Designing a minibinder against ATP synthase subunit delta

A tryptophan, the only one in the target chain, lies among the helices that form this binding site, along with leucines, a tyrosine and several charged side chains. The target is ATP synthase subunit delta from the Terrabacteria group, and the binder is a 68-residue miniprotein.

Target sequence: MASAAKRYAQAVVELATERGTLDDWQRDLNVLAEFMARQDMAPLFQSPNVPEAQKEQMLDTALADAQPEARNLAKMLIARERLAIVPRLVTEFTKARMAVQGIVVADVTTAEPLSARGEIEMRARLQEMFGKQVELHMHTDPDIIGGLIVRVGDQLIDGSVVNQLRVLRNRLATGAITP

Starting binder: QESYKDELMRGIILGMLKEKGVIVDSFTYNSKTGKFRYSIKGKEYEAYSNSYDEIVKKVEKAFEAALN

The predicted pose of the binder on its target:
């Protein structure tokens, strides 16, 4: 259930924040979700014919290096027949963790791929603009109007139009010639 | 009523106890106060901690004492 997944994720974020283990929990939950999503594993976790003990043994192997807390969360979900919420739980945990840590996701679309230096500069400028850490997700679309589209949360920032106007005005003021 | 955080804590602790072969009749945890209650062979216990390791060790010790 989507609402139970969100509630568990919030509870995990609370516990992890109190204990300073947010990054450890993110790692462990990612391992759990990736293991369960494997093509050879997913049918087994979804099957009512696979004994609970067998599902637990599979998780003991996959989560051998995980925190005991994460391993036992997974086993609790098996016992309550709620393992299906894990993909949504991890998504909701990631979202809540980023909010607590002041990290925002920026989806940036450019007409051409940015260089590594260009990505560093873009992230730095977005961090200055929003006053928060930024995780960049880069996309390339040669058909975009302008040269740059930035989405942060619900905000769409069309920097290509603004940048074009600023570049043109500056070039006219300095006598530089551009197309 | 048990919050999602209390439910989560109880599930984690019960799993850790099960891994050690410790059997309890009941276990509850209040994450706001750190208070936990457990019952072993009909006797009830109450203590305080926010550490999984401390809680598991204390319940394990009481369980081992009850076997003697």

All structures and outcomes here are computed predictions, and none has been tested in an experiment.

At the start, the binder's first helix supplies most of the interface. Its Y4, L8, M9 and I12 provide packing, K5 and E7 form salt bridges, and E19 makes a hydrogen bond, while the second helix contributes Y52. Each variant is built on and compared with the baseline, meaning the best design so far.

Variant 1. The K18N variant is predicted to bind the target worse. Binder K18, in the first helix, only grazes target E56, yet with asparagine there the binder cannot be placed reliably. Losing a weak attraction between opposite charges may contribute, but so marginal a contact explains little. K18 stays.

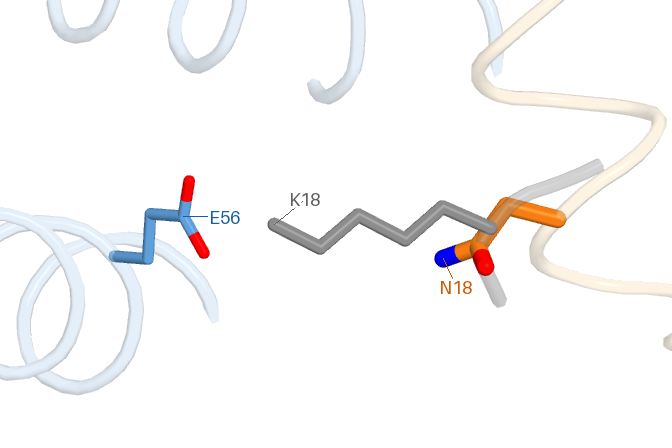
Binder edit K18N near target E56, with the old side chain gray, the new one orange and the target's residues blue. Here and below, any dashes link polar atoms that lie close in one sampled model; some don't hold up in repeat predictions, and the text doesn't count them.

Variant 2. Introducing Y52E is expected to lower binding. In the second helix, binder Y52 rests against target R19 and E69, whereas the glutamate version has no dependable bound structure. An acid could pair with the arginine, but repulsion from E69 plausibly outweighs that. The baseline is unchanged.

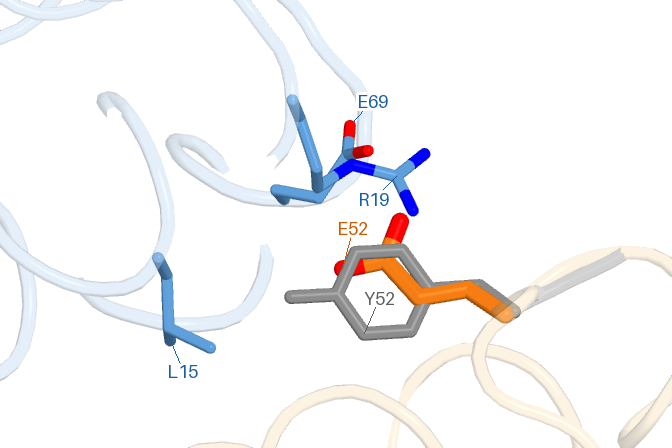
Y52E laid onto the earlier design's pose, with target L15, R19 and E69.

Variant 3. Here's the takeaway for E19L: predicted binding deteriorates sharply. Binder E19, in the first helix, hydrogen-bonds to target N72, and after the edit the binder's position is uncertain. A leucine side chain cannot accept a hydrogen bond, which suggests that this spot needs a polar partner. E19 is kept.

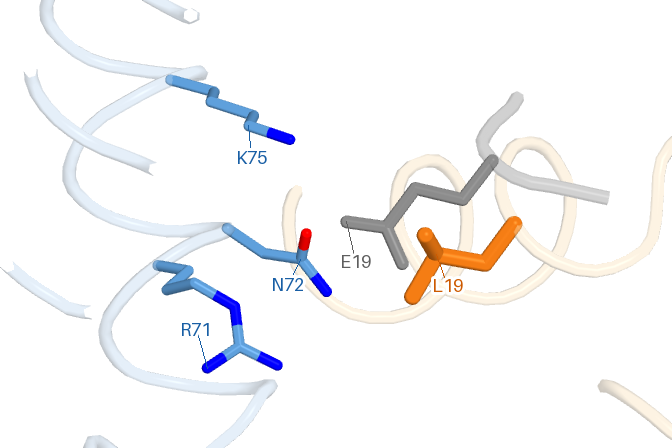
E19L beside target R71, N72 and K75.

Variant 4. After Y52T, the binder shows a computed gain in affinity over the baseline. Where tyrosine simply packed, threonine hydrogen-bonds to both target R19 and E69 while still lying against E69. Binder M16 also gains contact with target P68 and E69. The shorter side chain probably brings its hydroxyl within reach of these partners and lets the surfaces settle together. Y52T is carried forward.

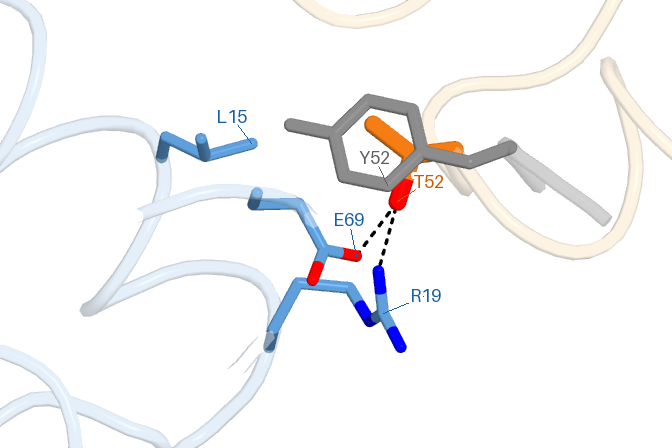
Y52T with target L15, R19 and E69.

Variant 5. Under the N50K variant, the modelled interaction is essentially unaffected. Binder N50 sits in a loop and brushes target E18 and R19, and lysine merely brushes R19. Neither seems engaged enough to matter, so N50 remains.

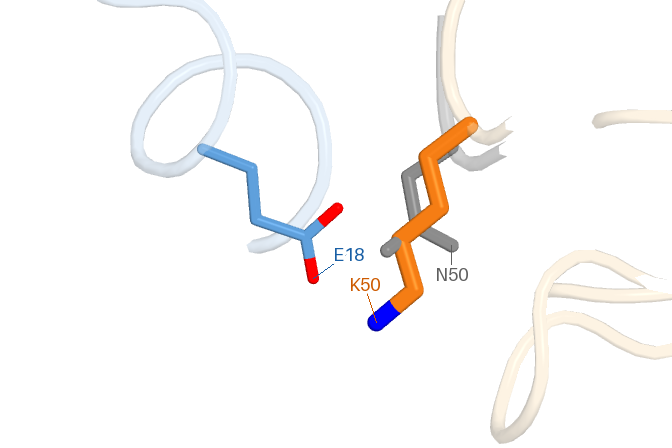
N50K near target E18.

Variant 6. The G15I variant is predicted to bind much worse. Binder G15, in the first helix, lies just within reach of target N72, and isoleucine leaves no trustworthy docked arrangement. Glycine has no side chain, so the likely cause is a bulky, branched group crowding a close approach between helices. G15 stays.

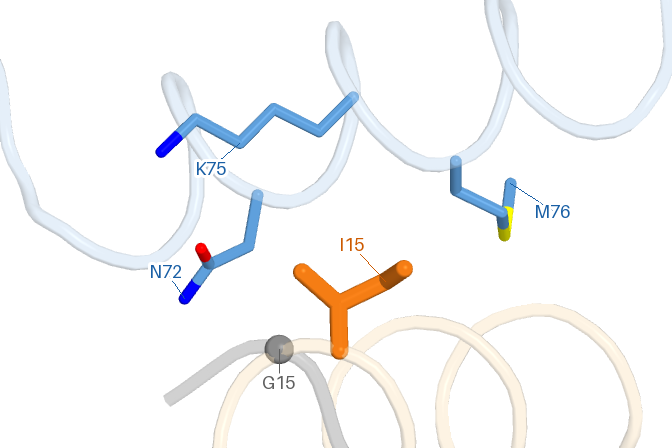
G15I with target N72, K75 and M76.

Variant 7. Introducing S51N is expected to raise binding. In the loop before the binder's second helix, serine hardly reaches target R19, but asparagine packs against it. The longer side chain appears to close a small gap while staying polar enough for a charged neighbour. S51N joins Y52T in the baseline.

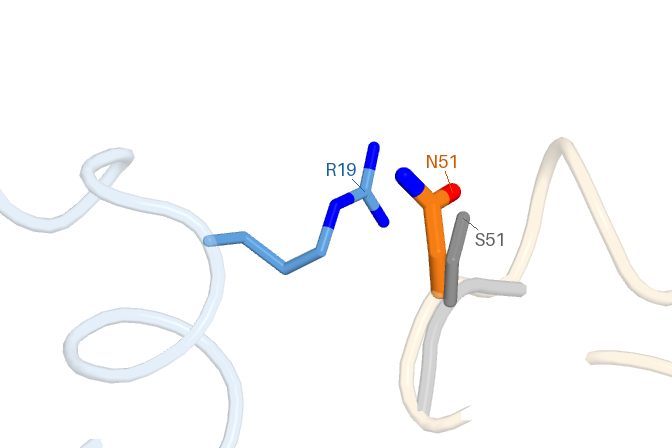
S51N beside target R19.

Variant 8. The takeaway for M16Y is that computed binding deteriorates greatly. Tyrosine meets target P68 and E69 from the first helix, just as methionine does. Elsewhere, however, binder I12 leaves target L73, binder E19 loses its hydrogen bond to target N72, and binder N51 comes away from target R19. A new backbone hydrogen bond between binder I12 and target N72 does not compensate. The rigid ring may fit only by shifting the rest of the interface, and M16 is retained.

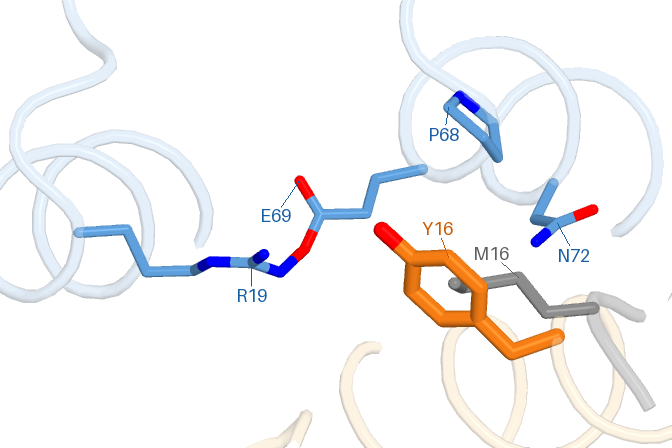
M16Y with target R19, P68, E69 and N72.

Variant 9. After M9L, the binder shows a predicted loss in affinity relative to the baseline. Either side chain reaches target L15 from the first helix, but with leucine, binder N51 and T52 lose their packing against target R19 and E69, respectively. Flexible, unbranched methionine perhaps lets the two binder helices seat better. M9 stays.

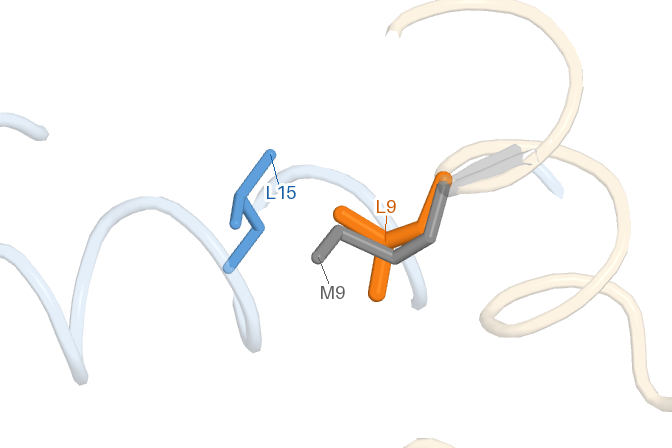
M9L beside target L15.

Variant 10. Under E7R+E19D+N50S, the modelled interaction is strongly disfavoured. Binder E7, in the first helix, hydrogen-bonds to target Y8 and forms a salt bridge with target R80. Arginine gives up both and puts a positive charge near R80. Binder E19, which in this baseline also pairs with target R71 and K75, keeps N72 and K75 as aspartate but loses R71. Binder S50 has no stable contact, and binder I12 trades target L73 for W25. Charge reversal is a plausible culprit, though the edits cannot be separated. None is kept.

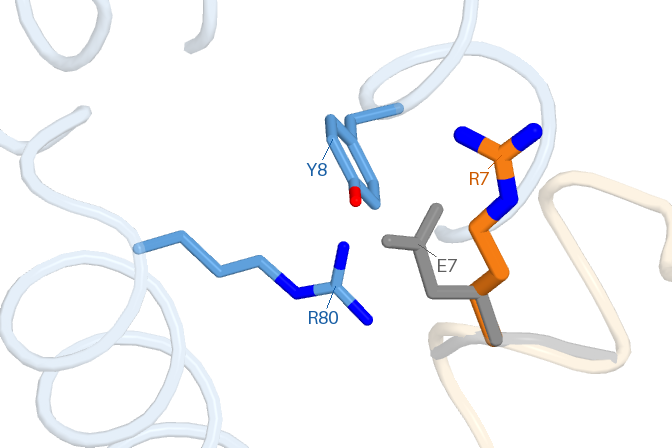
E7R with target Y8 and R80.

Variant 11. The K5I+I12T+D53N variant is predicted to bind far worse, and its placement is unreliable. In the baseline, binder K5 forms salt bridges with target E14 and E18, and binder I12 lies against target E69 and L73. Binder D53, in the second helix, pairs with target R19 but sits near the like-charged E69. Removing the charges or making position 12 polar could each be costly. All three edits are dropped.

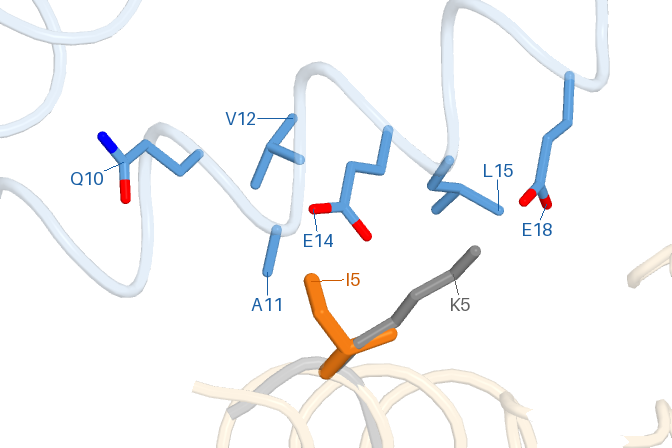
K5I laid onto the earlier design's pose, with target Q10, A11, V12, E14, L15 and E18.

Variant 12. Introducing K5Q+I12V+N50D is expected to lower binding steeply, and no convincing complex emerges. Glutamine cannot form the salt bridges to target E14 and E18, valine offers less bulk toward target L73, and aspartate adds negative charge near target E18. Any of these might be responsible. The baseline stands.

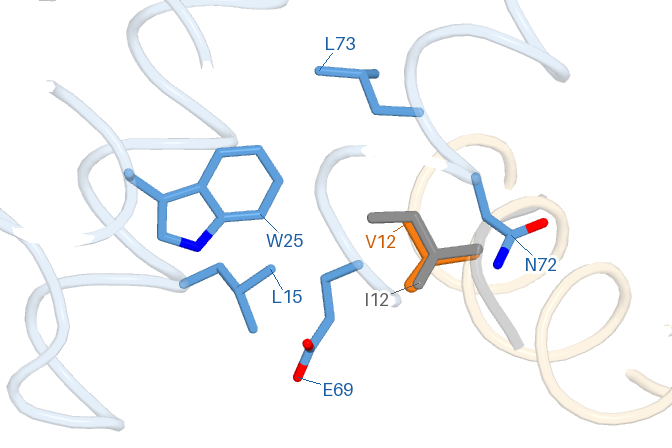
I12V laid onto the earlier design's pose, with target L15, W25, E69, N72 and L73.

Variant 13. Here's the takeaway for I12A: predicted binding deteriorates severely. With alanine replacing the isoleucine that meets target E69 and L73, the binder has no well-defined position. This single edit suggests that hydrophobic bulk is needed here, although it does not establish what caused the previous two losses. I12 is kept.

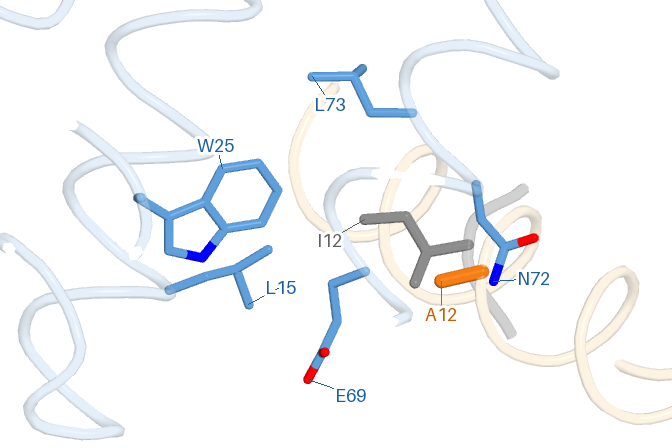
I12A with target L15, W25, E69, N72 and L73.

Variant 14. After Q1D+E44V+D53W, the binder shows a computed gain in affinity over the baseline. Binder position 1, at the chain's start, and position 44, in the third strand, make no lasting target contact before or after. W53 gives up the salt bridge to target R19 but packs against R19, P68 and E69, and replaces the like-charge encounter with E69 by a hydrogen bond. Binder I12 gains target W25, and binder N50 gains target E18. Meanwhile, binder K5 loses its salt bridge to E18, and binder L8 loses target A11 and V12. The contacts point toward the tryptophan, but no variant isolates it, so the gain belongs to the set. All three are carried forward.

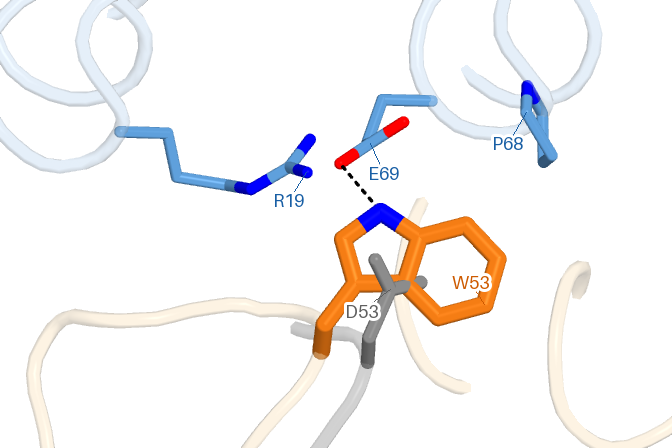
D53W with target R19, P68 and E69.

Variant 15. Under L67E, the modelled interaction is about the same. This position, near the end of the binder's second helix, has no persistent target contact as either residue, which probably explains the tolerance. The edit is not adopted.

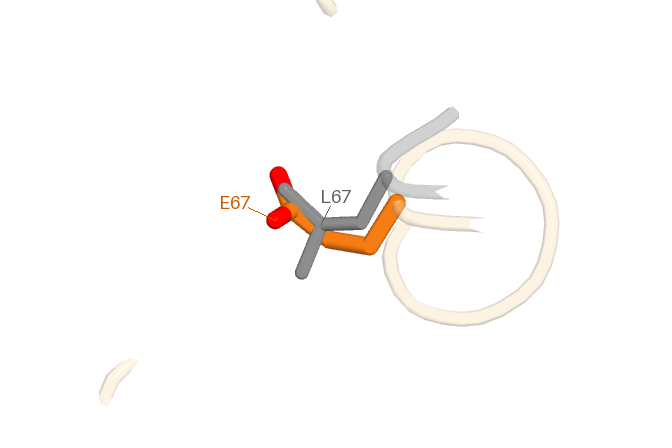
L67E, with no target residue close enough to be drawn.

The best design overall is variant 14, which carries Q1D+E44V+S51N+Y52T+D53W. It is predicted to bind far better than the starting binder, and its interface is modelled with confidence.

Final binder: DESYKDELMRGIILGMLKEKGVIVDSFTYNSKTGKFRYSIKGKVYEAYSNNTWEIVKKVEKAFEAALN

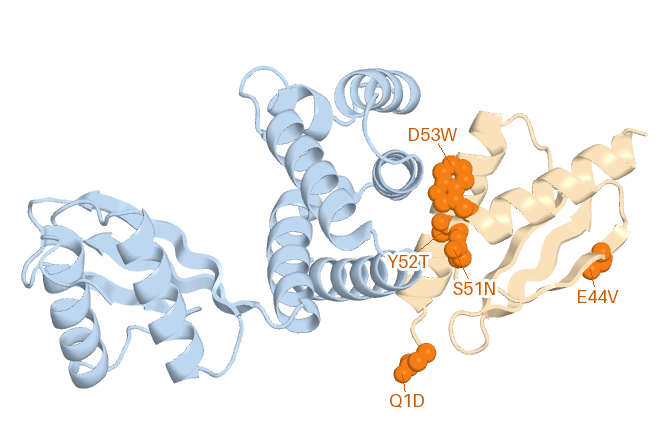
The final complex, with the target pale blue, the binder pale orange and side chains that differ from the start as orange spheres.

For this target, the predictions favour a first helix that combines close hydrophobic fit with matched charges. They prefer binder I12 against target W25 and L73, flexible methionines at binder positions 9 and 16, and a tiny glycine at 15. Acidic binder E19 suits target R71 and N72. Binder E7 pairs with target R80 and R82, and binder K5 with target E14, though these two positions were edited only in combinations. Binder Y4 and L8 add packing around target Y8 but were never varied.

Around target R19 and E69, the predictions favour side chains that can both pack and hydrogen-bond: asparagine at binder position 51, a small hydroxyl-bearing threonine at 52 and, less certainly, tryptophan at 53. They argue against shrinking binder position 12, adding bulk at 15, or placing leucine at 9 or 19, tyrosine at 16, asparagine at 18, an acid at 52 or, probably, a positive charge at 7.